# Varying a minibinder against leucine carboxyl methyltransferase 1

The surface this minibinder covered on leucine carboxyl methyltransferase 1, from Mucorales fungi, was mostly helical, with loops between the helices and a mix of nonpolar, acidic and basic side chains. The 94-residue binder met it with its third and fourth helices and the loop that followed.

Target sequence: MHSDYLNDPSDEAIRLTNDDATVSRLSAMQLGYFEDPFVKYFVKRPVRRMPIINRGSHIRSRALDTLVQQFLSLPGPSATSSKKQIVSLGAGFDTRYFMIKSGALDTETACLKHSLSNYFEVDFPENIVKKARIIKQRKELQDVLLQPSSSSPGNNQQEIRLEKGGTELSSFDYHLIGGDLRQWDQVVDRLVAHGLDRNAPTLFLSECVFIYLPPDSATSILKWIERTISDCAFALYEQIRPDDNFGKIMIRNLQMRNIELKGIHDYPSLHHQEQRFLNLGWDHAESVDINTLHDCFLDDQERARIAKLEIFDEMEEWRLLSEHYCVAWAYKADKYKQSFGQQFGLKHKS

Starting binder: GRVRFEDLNPEAQAVAREFADLVRNVGDDANQRANALWDRVAFFSDDDVDALRQVAHRVAKEVAETSKIPEEILYLLLLVMLGLGGFEGARPRR

The two are predicted to dock like this:
Amino acid sequence: MHSDYLNDPSDEAIRLTNDDATVSRLSAMQLGYFEDPFVKYFVKRPVRRMPIINRGSHIRSRALDTLVQQFLSLPGPSATSSKKQIVSLGAGFDTRYFMIKSGALDTETACLKHSLSNYFEVDFPENIVKKARIIKQRKELQDVLLQPSSSSPGNNQQEIRLEKGGTELSSFDYHLIGGDLRQWDQVVDRLVAHGLDRNAPTLFLSECVFIYLPPDSATSILKWIERTISDCAFALYEQIRPDDNFGKIMIRNLQMRNIELKGIHDYPSLHHQEQRFLNLGWDHAESVDINTLHDCFLDDQERARIAKLEIFDEMEEWRLLSEHYCVAWAYKADKYKQSFGQQFGLKHKS
Amino acid sequence: GRVRFEDLNPEAQAVAREFADLVRNVGDDANQRANALWDRVAFFSDDDVDALRQVAHRVAKEVAETSKIPEEILYLLLLVMLGLGGFEGARPRR
Repeated sequence: MHSDYLNDPSDEAIRLTNDDATVSRLSAMQLGYFEDPFVKYFVKRPVRRMPIINRGSHIRSRALDTLVQQFLSLPGPSATSSKKQIVSLGAGFDTRYFMIKSGALDTETACLKHSLSNYFEVDFPENIVKKARIIKQRKELQDVLLQPSSSSPGNNQQEIRLEKGGTELSSFDYHLIGGDLRQWDQVVDRLVAHGLDRNAPTLFLSECVFIYLPPDSATSILKWIERTISDCAFALYEQIRPDDNFGKIMIRNLQMRNIELKGIHDYPSLHHQEQRFLNLGWDHAESVDINTLHDCFLDDQERARIAKLEIFDEMEEWRLLSEHYCVAWAYKADKYKQSFGQQFGLKHKS
Repeated sequence: GRVRFEDLNPEAQAVAREFADLVRNVGDDANQRANALWDRVAFFSDDDVDALRQVAHRVAKEVAETSKIPEEILYLLLLVMLGLGGFEGARPRR
């Protein structure tokens, strides 16, 4: 039983979705949907995607980046700003760490890098090896990792270390961990070895990751976070609605590519995506589909801006696709209860 | 932009016709024929994919008139063949 997990044939197919996601992000960035000076280093052959894909990339990025900005900006219980952790599960070639440290994700009121103590990424070892290699080949990326956040500049352990045959990377505040999320206890051991602090506020991210896990594995992770991290948040992006005509065809198409959405029938709706947190003792959870995020949560000015980037006449196709993806977020708070309640969560525009 | 079927390039027209024939004449080779269609679509430019998308309802309606498969299902199958089954954007690959 245990050895069967090492050779699940869907793992390779899931691993390859990382390349497609990265190409799609570059497409949206190059067309002006958002700024990302780092994604180009992770794409070998750029491909322009269709407008509905670029719009989806924009809304996904906007929603999750907003939650990250809010989380890093949460005021602490004392006058001294508390530093915060982020753990990105299945991060692939995500550039958010680089965006935070370079100031590219800053708001008018917040310099986010000053709030960040550690950024952890967990993915398949093969993806970590590839990401670490790209970082070591690009001075532009290395310079970000060698930049101290708010530490003393004269004290230098500013180096980039590769470990475990290149399946782990560490720097002052950036950590890549090769692991299997179905073996969560082993991943926890590596997170702790890389300096995860159970008492620091921590945001966990799952961007199309939990949906590929056995539901019991995903539930075990959420239970561990709730039980172990004093002030924690979670944000996810994944597919929903398996039972309508589009959902059935979406699932069948992925099955033909050896990709199974193992969690979609356990968490098929916005309600179920909220209840997966609340039933485990988290204090608050909300979820919104991508169509509603575009229509009701995005600023009118930003919506007008992106409408000018491309001719967009795929409205029926957009609605079908965007209704089958959600963003969900949750928190469980101890010392940060008031801050989370006041400042963490996407807001309906009215 | 309105695109008509006759405005498609010849290969896109051929793919639409083969889709219609496959649906009308389902046999033991249906999976093999479906895969061949997807391989051909993998070589389409984004403009050709978009042009076929714009006529997909018309193709689905015409095929539905002579098959037992509902128009909506045929339309959705065409969209997924064109790579519109997920925000990841990948079309099926060879």

Every complex here was modeled, and every binding outcome predicted rather than measured. Each round mutated the parent, meaning the best binder so far.

## Round 1: Leu76 to Ala, Leu77 to Glu, Phe87 to Ala

In the binder's fourth helix, Leu76 touched target Asn245, Phe246 and Ile249, and Leu77 shared Ile249. In the loop, Phe87 nestled among target residues including Ile53, Trp318, Leu321 and Tyr325.

The variant's predicted affinity sank far below the parent's. No reliable pose emerged. Lost nonpolar bulk was a plausible cause, though no single mutation could be blamed.

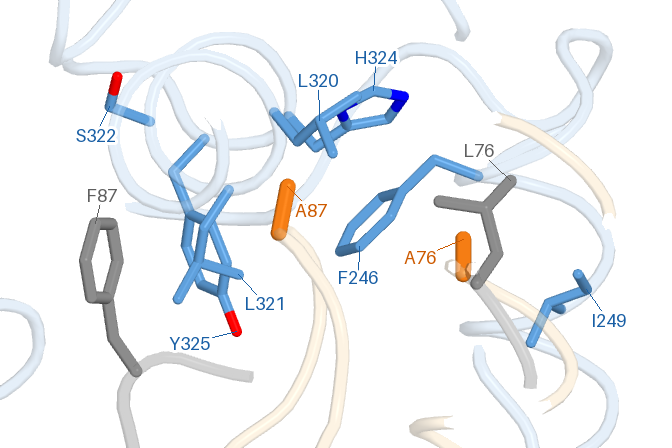
Phe87 to Ala and Leu76 to Ala overlaid on the parent's pose, with old side chains gray, new ones orange, and target residues including Phe246 and Tyr325 blue. In every panel, a dashed line is a polar contact in that particular model; the text counts only contacts that most of the models share.

## Round 2: Phe87 to Tyr

This mutation added a hydroxyl to the ring lying against target Trp318 and Leu321. Carrying it, the binder was severely impaired in predicted binding and could not be placed with confidence. The largely nonpolar pocket may have had no room or partner for a hydroxyl.

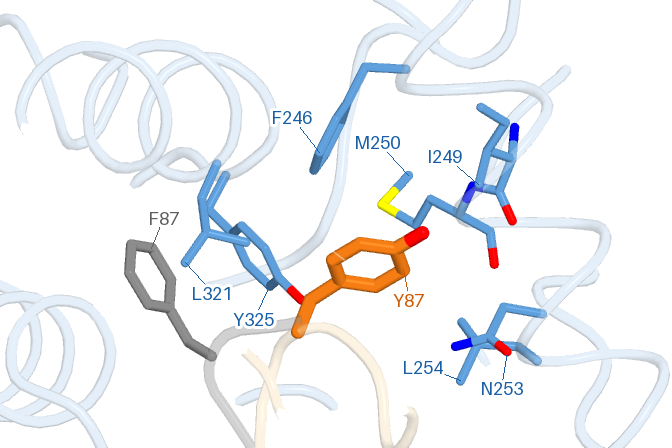
Phe87 to Tyr, with target Met250, Leu321 and Tyr325.

## Round 3: Leu79 to Ala

Leu79, in the fourth helix, rested against target Glu317. Think of alanine here as a large downgrade to predicted binding. Without a dependable pose the reason stayed uncertain, but leucine's bulk may have helped seat the helix.

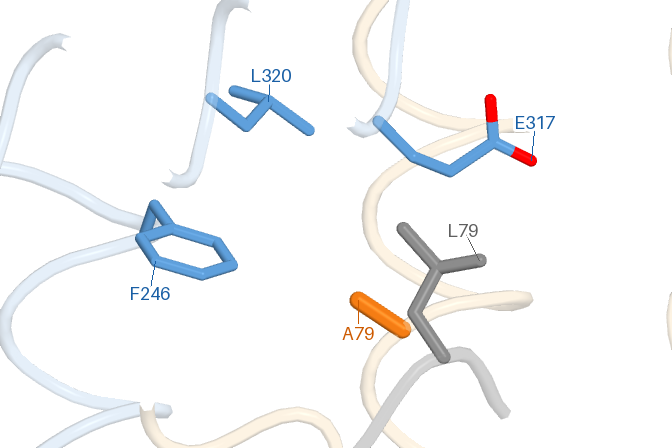
Leu79 to Ala, with target Phe246, Glu317 and Leu320.

## Round 4: Glu72 to Lys, Leu77 to Met, Glu88 to Arg

Glu72 hydrogen-bonded to target Asn245, Leu77 touched target Ile249, and the loop's Glu88 hydrogen-bonded to target Ser24 and Tyr325.

Together, the mutations produced far looser predicted binding and no trustworthy pose. The two charge reversals were plausible causes, but neither was tested alone.

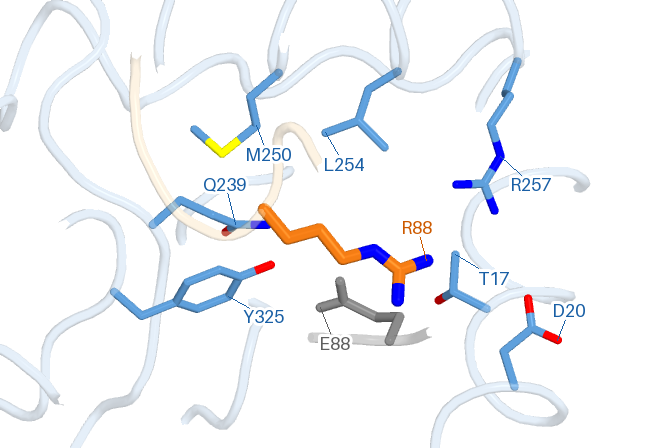
Glu88 to Arg overlaid on the parent's pose, with target Asp20, Arg257 and Tyr325.

## Round 5: Glu71 to Arg

Glu71, in the fourth helix, had no lasting contact with the target. Arginine was predicted to strongly favor complex formation, and this variant became the parent.

Arg71 formed a salt bridge with target Glu316, and the binder shifted. Its Arg2 paired with target Asp313, while its Asp50 no longer sat near target Asp313 and Glu314. A better charge match with this acidic stretch probably explained the gain.

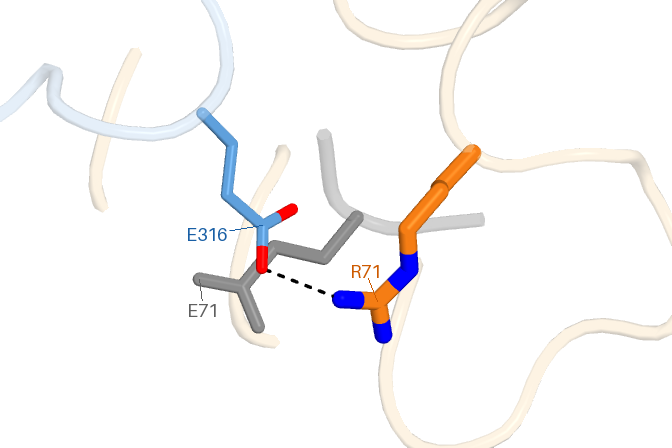
Glu71 to Arg beside target Glu316, with the old binder overlaid on the new pose.

## Round 6: Arg93 to Phe

In the shifted pose, Arg93 near the binder's end only grazed target Arg45 and Val47. The phenylalanine variant's computed affinity fell far below the parent's.

Phe93 lay against target Arg257, and binder Glu88 and Gly89 lost hydrogen bonds to target Tyr237, Asp20 and Arg257. The ring may have pulled the loop out of position.

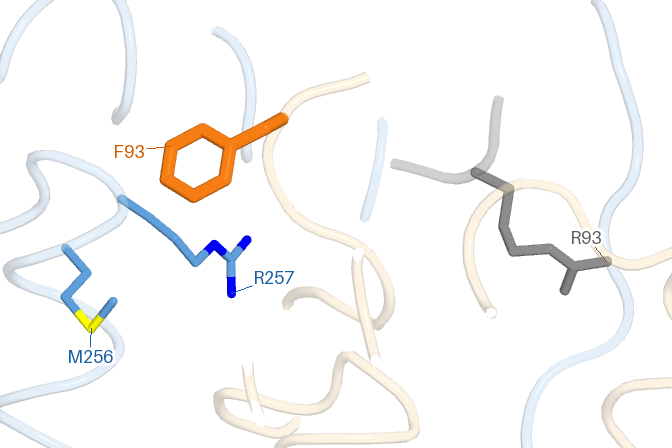
Arg93 to Phe near target Met256 and Arg257, with the old binder overlaid on the new pose.

## Round 7: Tyr75 to Ile

The fourth helix's Tyr75 hydrogen-bonded to target Glu316 and also touched Glu317 and Leu320. With isoleucine, the binder was impaired in predicted binding.

Ile75 still touched both glutamates but lost the hydrogen bond and the Leu320 contact, suggesting that tyrosine's reach and hydroxyl mattered.

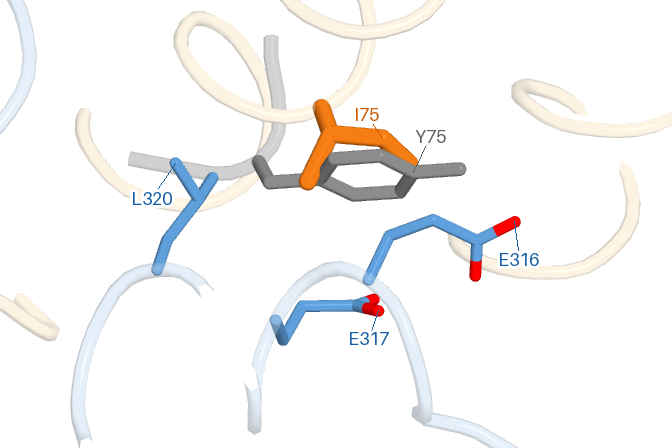
Tyr75 to Ile, with target Glu316, Glu317 and Leu320.

## Round 8: Tyr75 to Phe, Gly85 to Ile, Arg91 to Gln

The parent's Tyr75 bonded to target Glu316. In the loop, Gly85 skimmed target Met250, Leu254 and Arg257, and Arg91 lay against that same arginine despite their like charges.

The combination amounted to a downgrade in modeled binding. Ile85 touched target Asn253, Leu254 and Arg257, and Gln91 stayed beside Arg257. Phe75 lost the same contacts as Ile75 had, again hinting at a role for the hydroxyl, though the loop mutations could also have contributed.

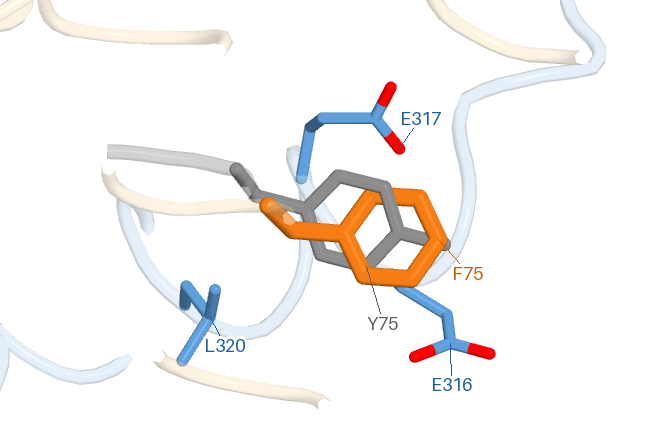
Tyr75 to Phe, with target Glu316, Glu317 and Leu320.

## Round 9: Leu76 to Tyr

Leu76 sat against target Phe246 and Ile249. Tyrosine produced tighter predicted binding and was carried forward.

Tyr76 kept both contacts, reached target Met250 and hydrogen-bonded to target Asn253. A larger ring with a polar tip seemed to suit this nonpolar patch and its polar edge.

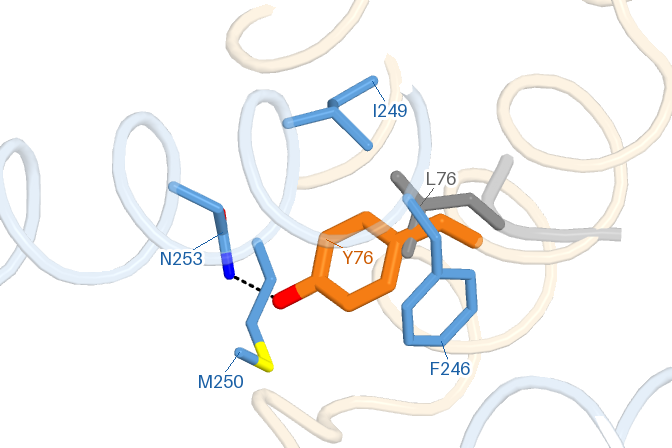
Leu76 to Tyr, with target Phe246, Ile249, Met250 and Asn253.

## Round 10: Gln54 to Arg

Gln54, in the third helix, had no consistent target partner. Arginine was predicted to leave complex formation about unaffected, so the parent stayed.

Arg54 touched target Ile311 and formed a salt bridge with target Asp313. The cost of shedding water and ordering a flexible side chain may have offset the attraction.

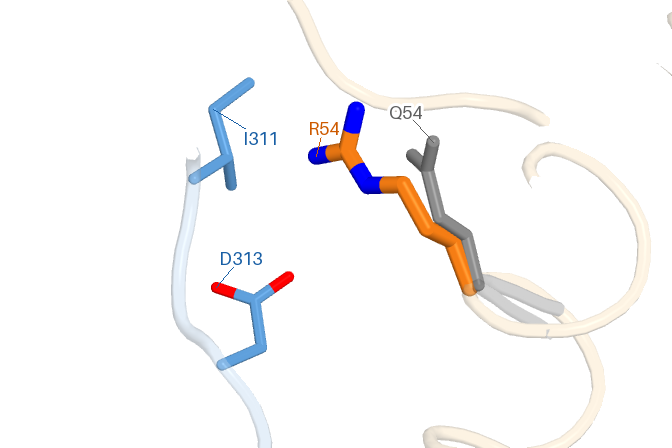
Gln54 to Arg, with target Ile311 and Asp313.

## Round 11: Ile73 to Tyr, Phe87 to Lys, Ala90 to Met

The fourth helix's Ile73 touched target Ile249, Phe87 occupied its pocket, and Ala90's backbone bonded to target Asp20. The variant's expected affinity dropped below the parent's.

Tyr73 kept the Ile249 contact, and Met90 met target Arg49, Met50 and Ile53. Lys87 left the pocket for target Ile14, Asn18 and Tyr212. Losing the ring probably hurt, although this round did not isolate it.

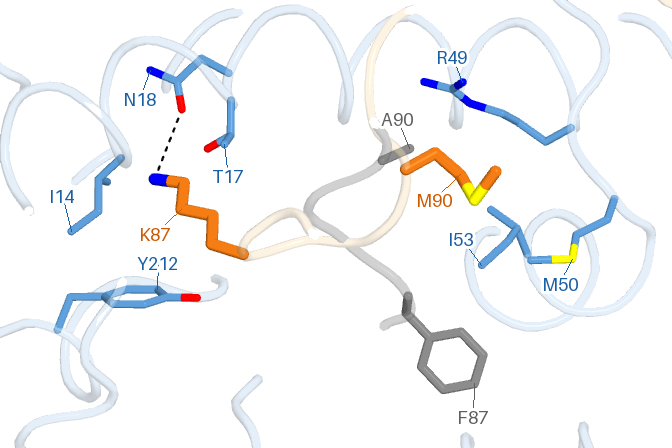
Phe87 to Lys and Ala90 to Met near target Asn18, Ile53 and Tyr212, with the old binder overlaid on the new pose.

## Round 12: Asn31 to Leu, Gln54 to Arg, Gly89 to His

Asn31, in the second helix, touched target Ile249, Asn253 and Met256. Gln54 had no regular partner, and Gly89's backbone bonded to target Asp20 and Arg257.

Carrying all three mutations, the binder improved in predicted binding and became the parent. Leu31 added target Arg252 to its contacts, and Arg54 again paired with target Asp313. His89 hydrogen-bonded to target Tyr212 and pressed against target Leu254 and Ile259. Since Arg54 alone had been neutral, the gain probably involved Leu31, His89 or the combination.

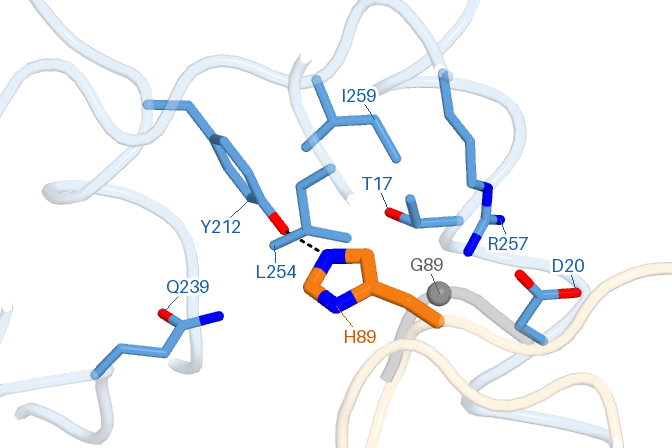
Gly89 to His, with target Tyr212, Leu254, Arg257 and Ile259.

## Round 13: His57 to Ala, Glu72 to Ser, Glu88 to Phe

The third helix's His57 hydrogen-bonded to target Asp313 and Glu317, and Glu72 touched target Asn245, Phe246 and Leu320. Glu88 made a salt bridge to target Arg60 and hydrogen bonds to target Tyr237 and Tyr325.

This set was a downgrade to predicted binding. Ala57 touched only target Glu314, Ser72 lost Asn245, and Phe88 lay against target Gly56, Trp318, Leu321 and Tyr325. The new packing apparently failed to replace the polar bonds, though each mutation's share was unknown.

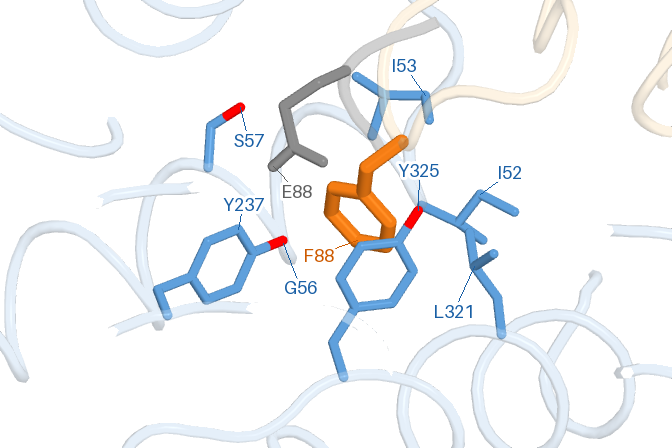
Glu88 to Phe, with target Gly56, Tyr237, Leu321 and Tyr325.

## Round 14: Ala90 to His

Ala90 held target Asp20 through a backbone hydrogen bond. Histidine produced roughly equivalent predicted binding and was not kept.

His90 preserved that bond and added packing against target Asp20, Arg49 and Ile53. The contacts did not explain why this brought no gain.

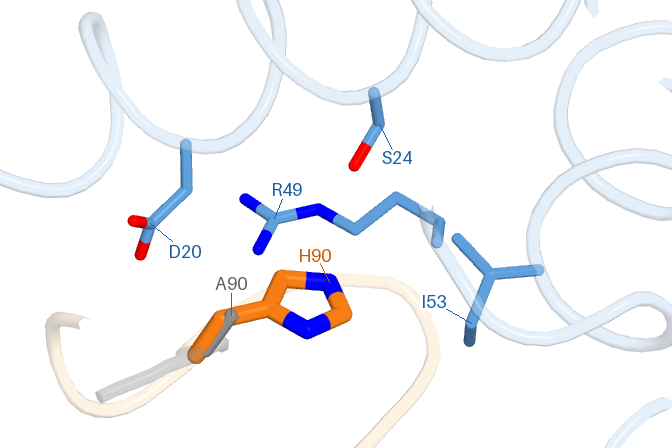
Ala90 to His, with target Asp20, Arg49 and Ile53.

## Round 15: Leu78 to Met

Leu78, in the fourth helix, leaned on target Glu317. Methionine left modeled complex formation essentially unaffected, and the parent stayed. Met78 made the same contact, so a nonpolar side chain of similar size seemed sufficient.

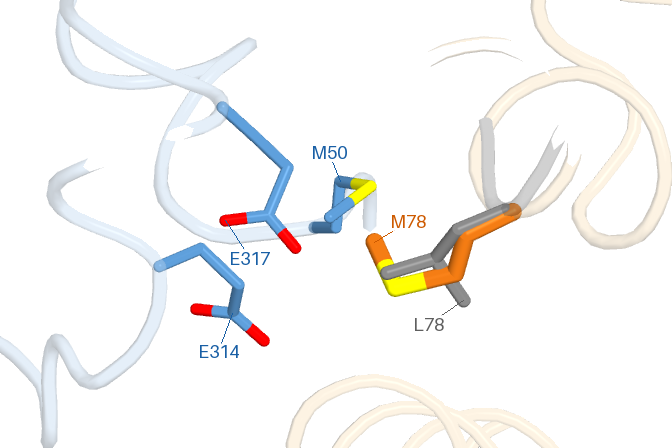
Leu78 to Met, with target Met50, Glu314 and Glu317.

## What this target wants from a binder

The best design came from round 12 and ranked far above the start in predicted binding. It carried Glu71 to Arg, Leu76 to Tyr, Asn31 to Leu, Gln54 to Arg and Gly89 to His.

Final binder: GRVRFEDLNPEAQAVAREFADLVRNVGDDALQRANALWDRVAFFSDDDVDALRRVAHRVAKEVAETSKIPREILYYLLLVMLGLGGFEHARPRR

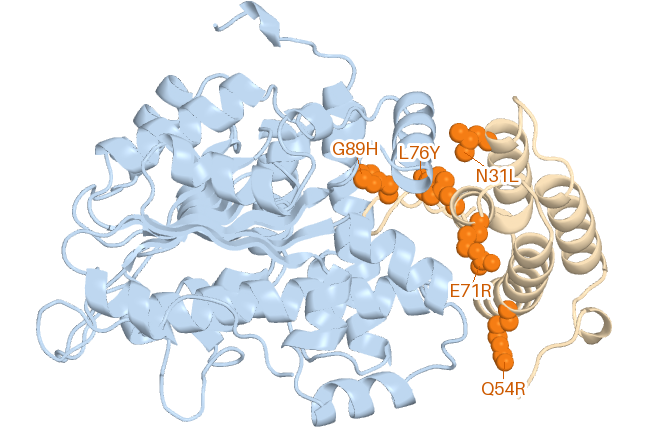
The final complex, with the target pale blue, the binder pale orange, and side chains that differ from the start as orange spheres.

On the binder's fourth helix, the predictions favored tyrosines at 75 and 76 and leucine over alanine at 79, while 78 accepted leucine or methionine. They strongly favored arginine over glutamate at 71, near the target's acidic stretch, although its salt bridge was not among the final model's contacts.

In the binder's loop, they favored phenylalanine at 87, in the pocket lined by target Trp318 and Leu321. Grouped mutations gave weaker support to glutamate at 88 facing target Arg60 and histidine at 89, and elsewhere to histidine at 57 and leucine at 31.

The predictions argued against a polar group at binder position 87, removing the hydroxyl at 75, or phenylalanine at 93. Added contacts alone did not ensure a gain, particularly when they came at the expense of the loop's existing hydrogen bonds.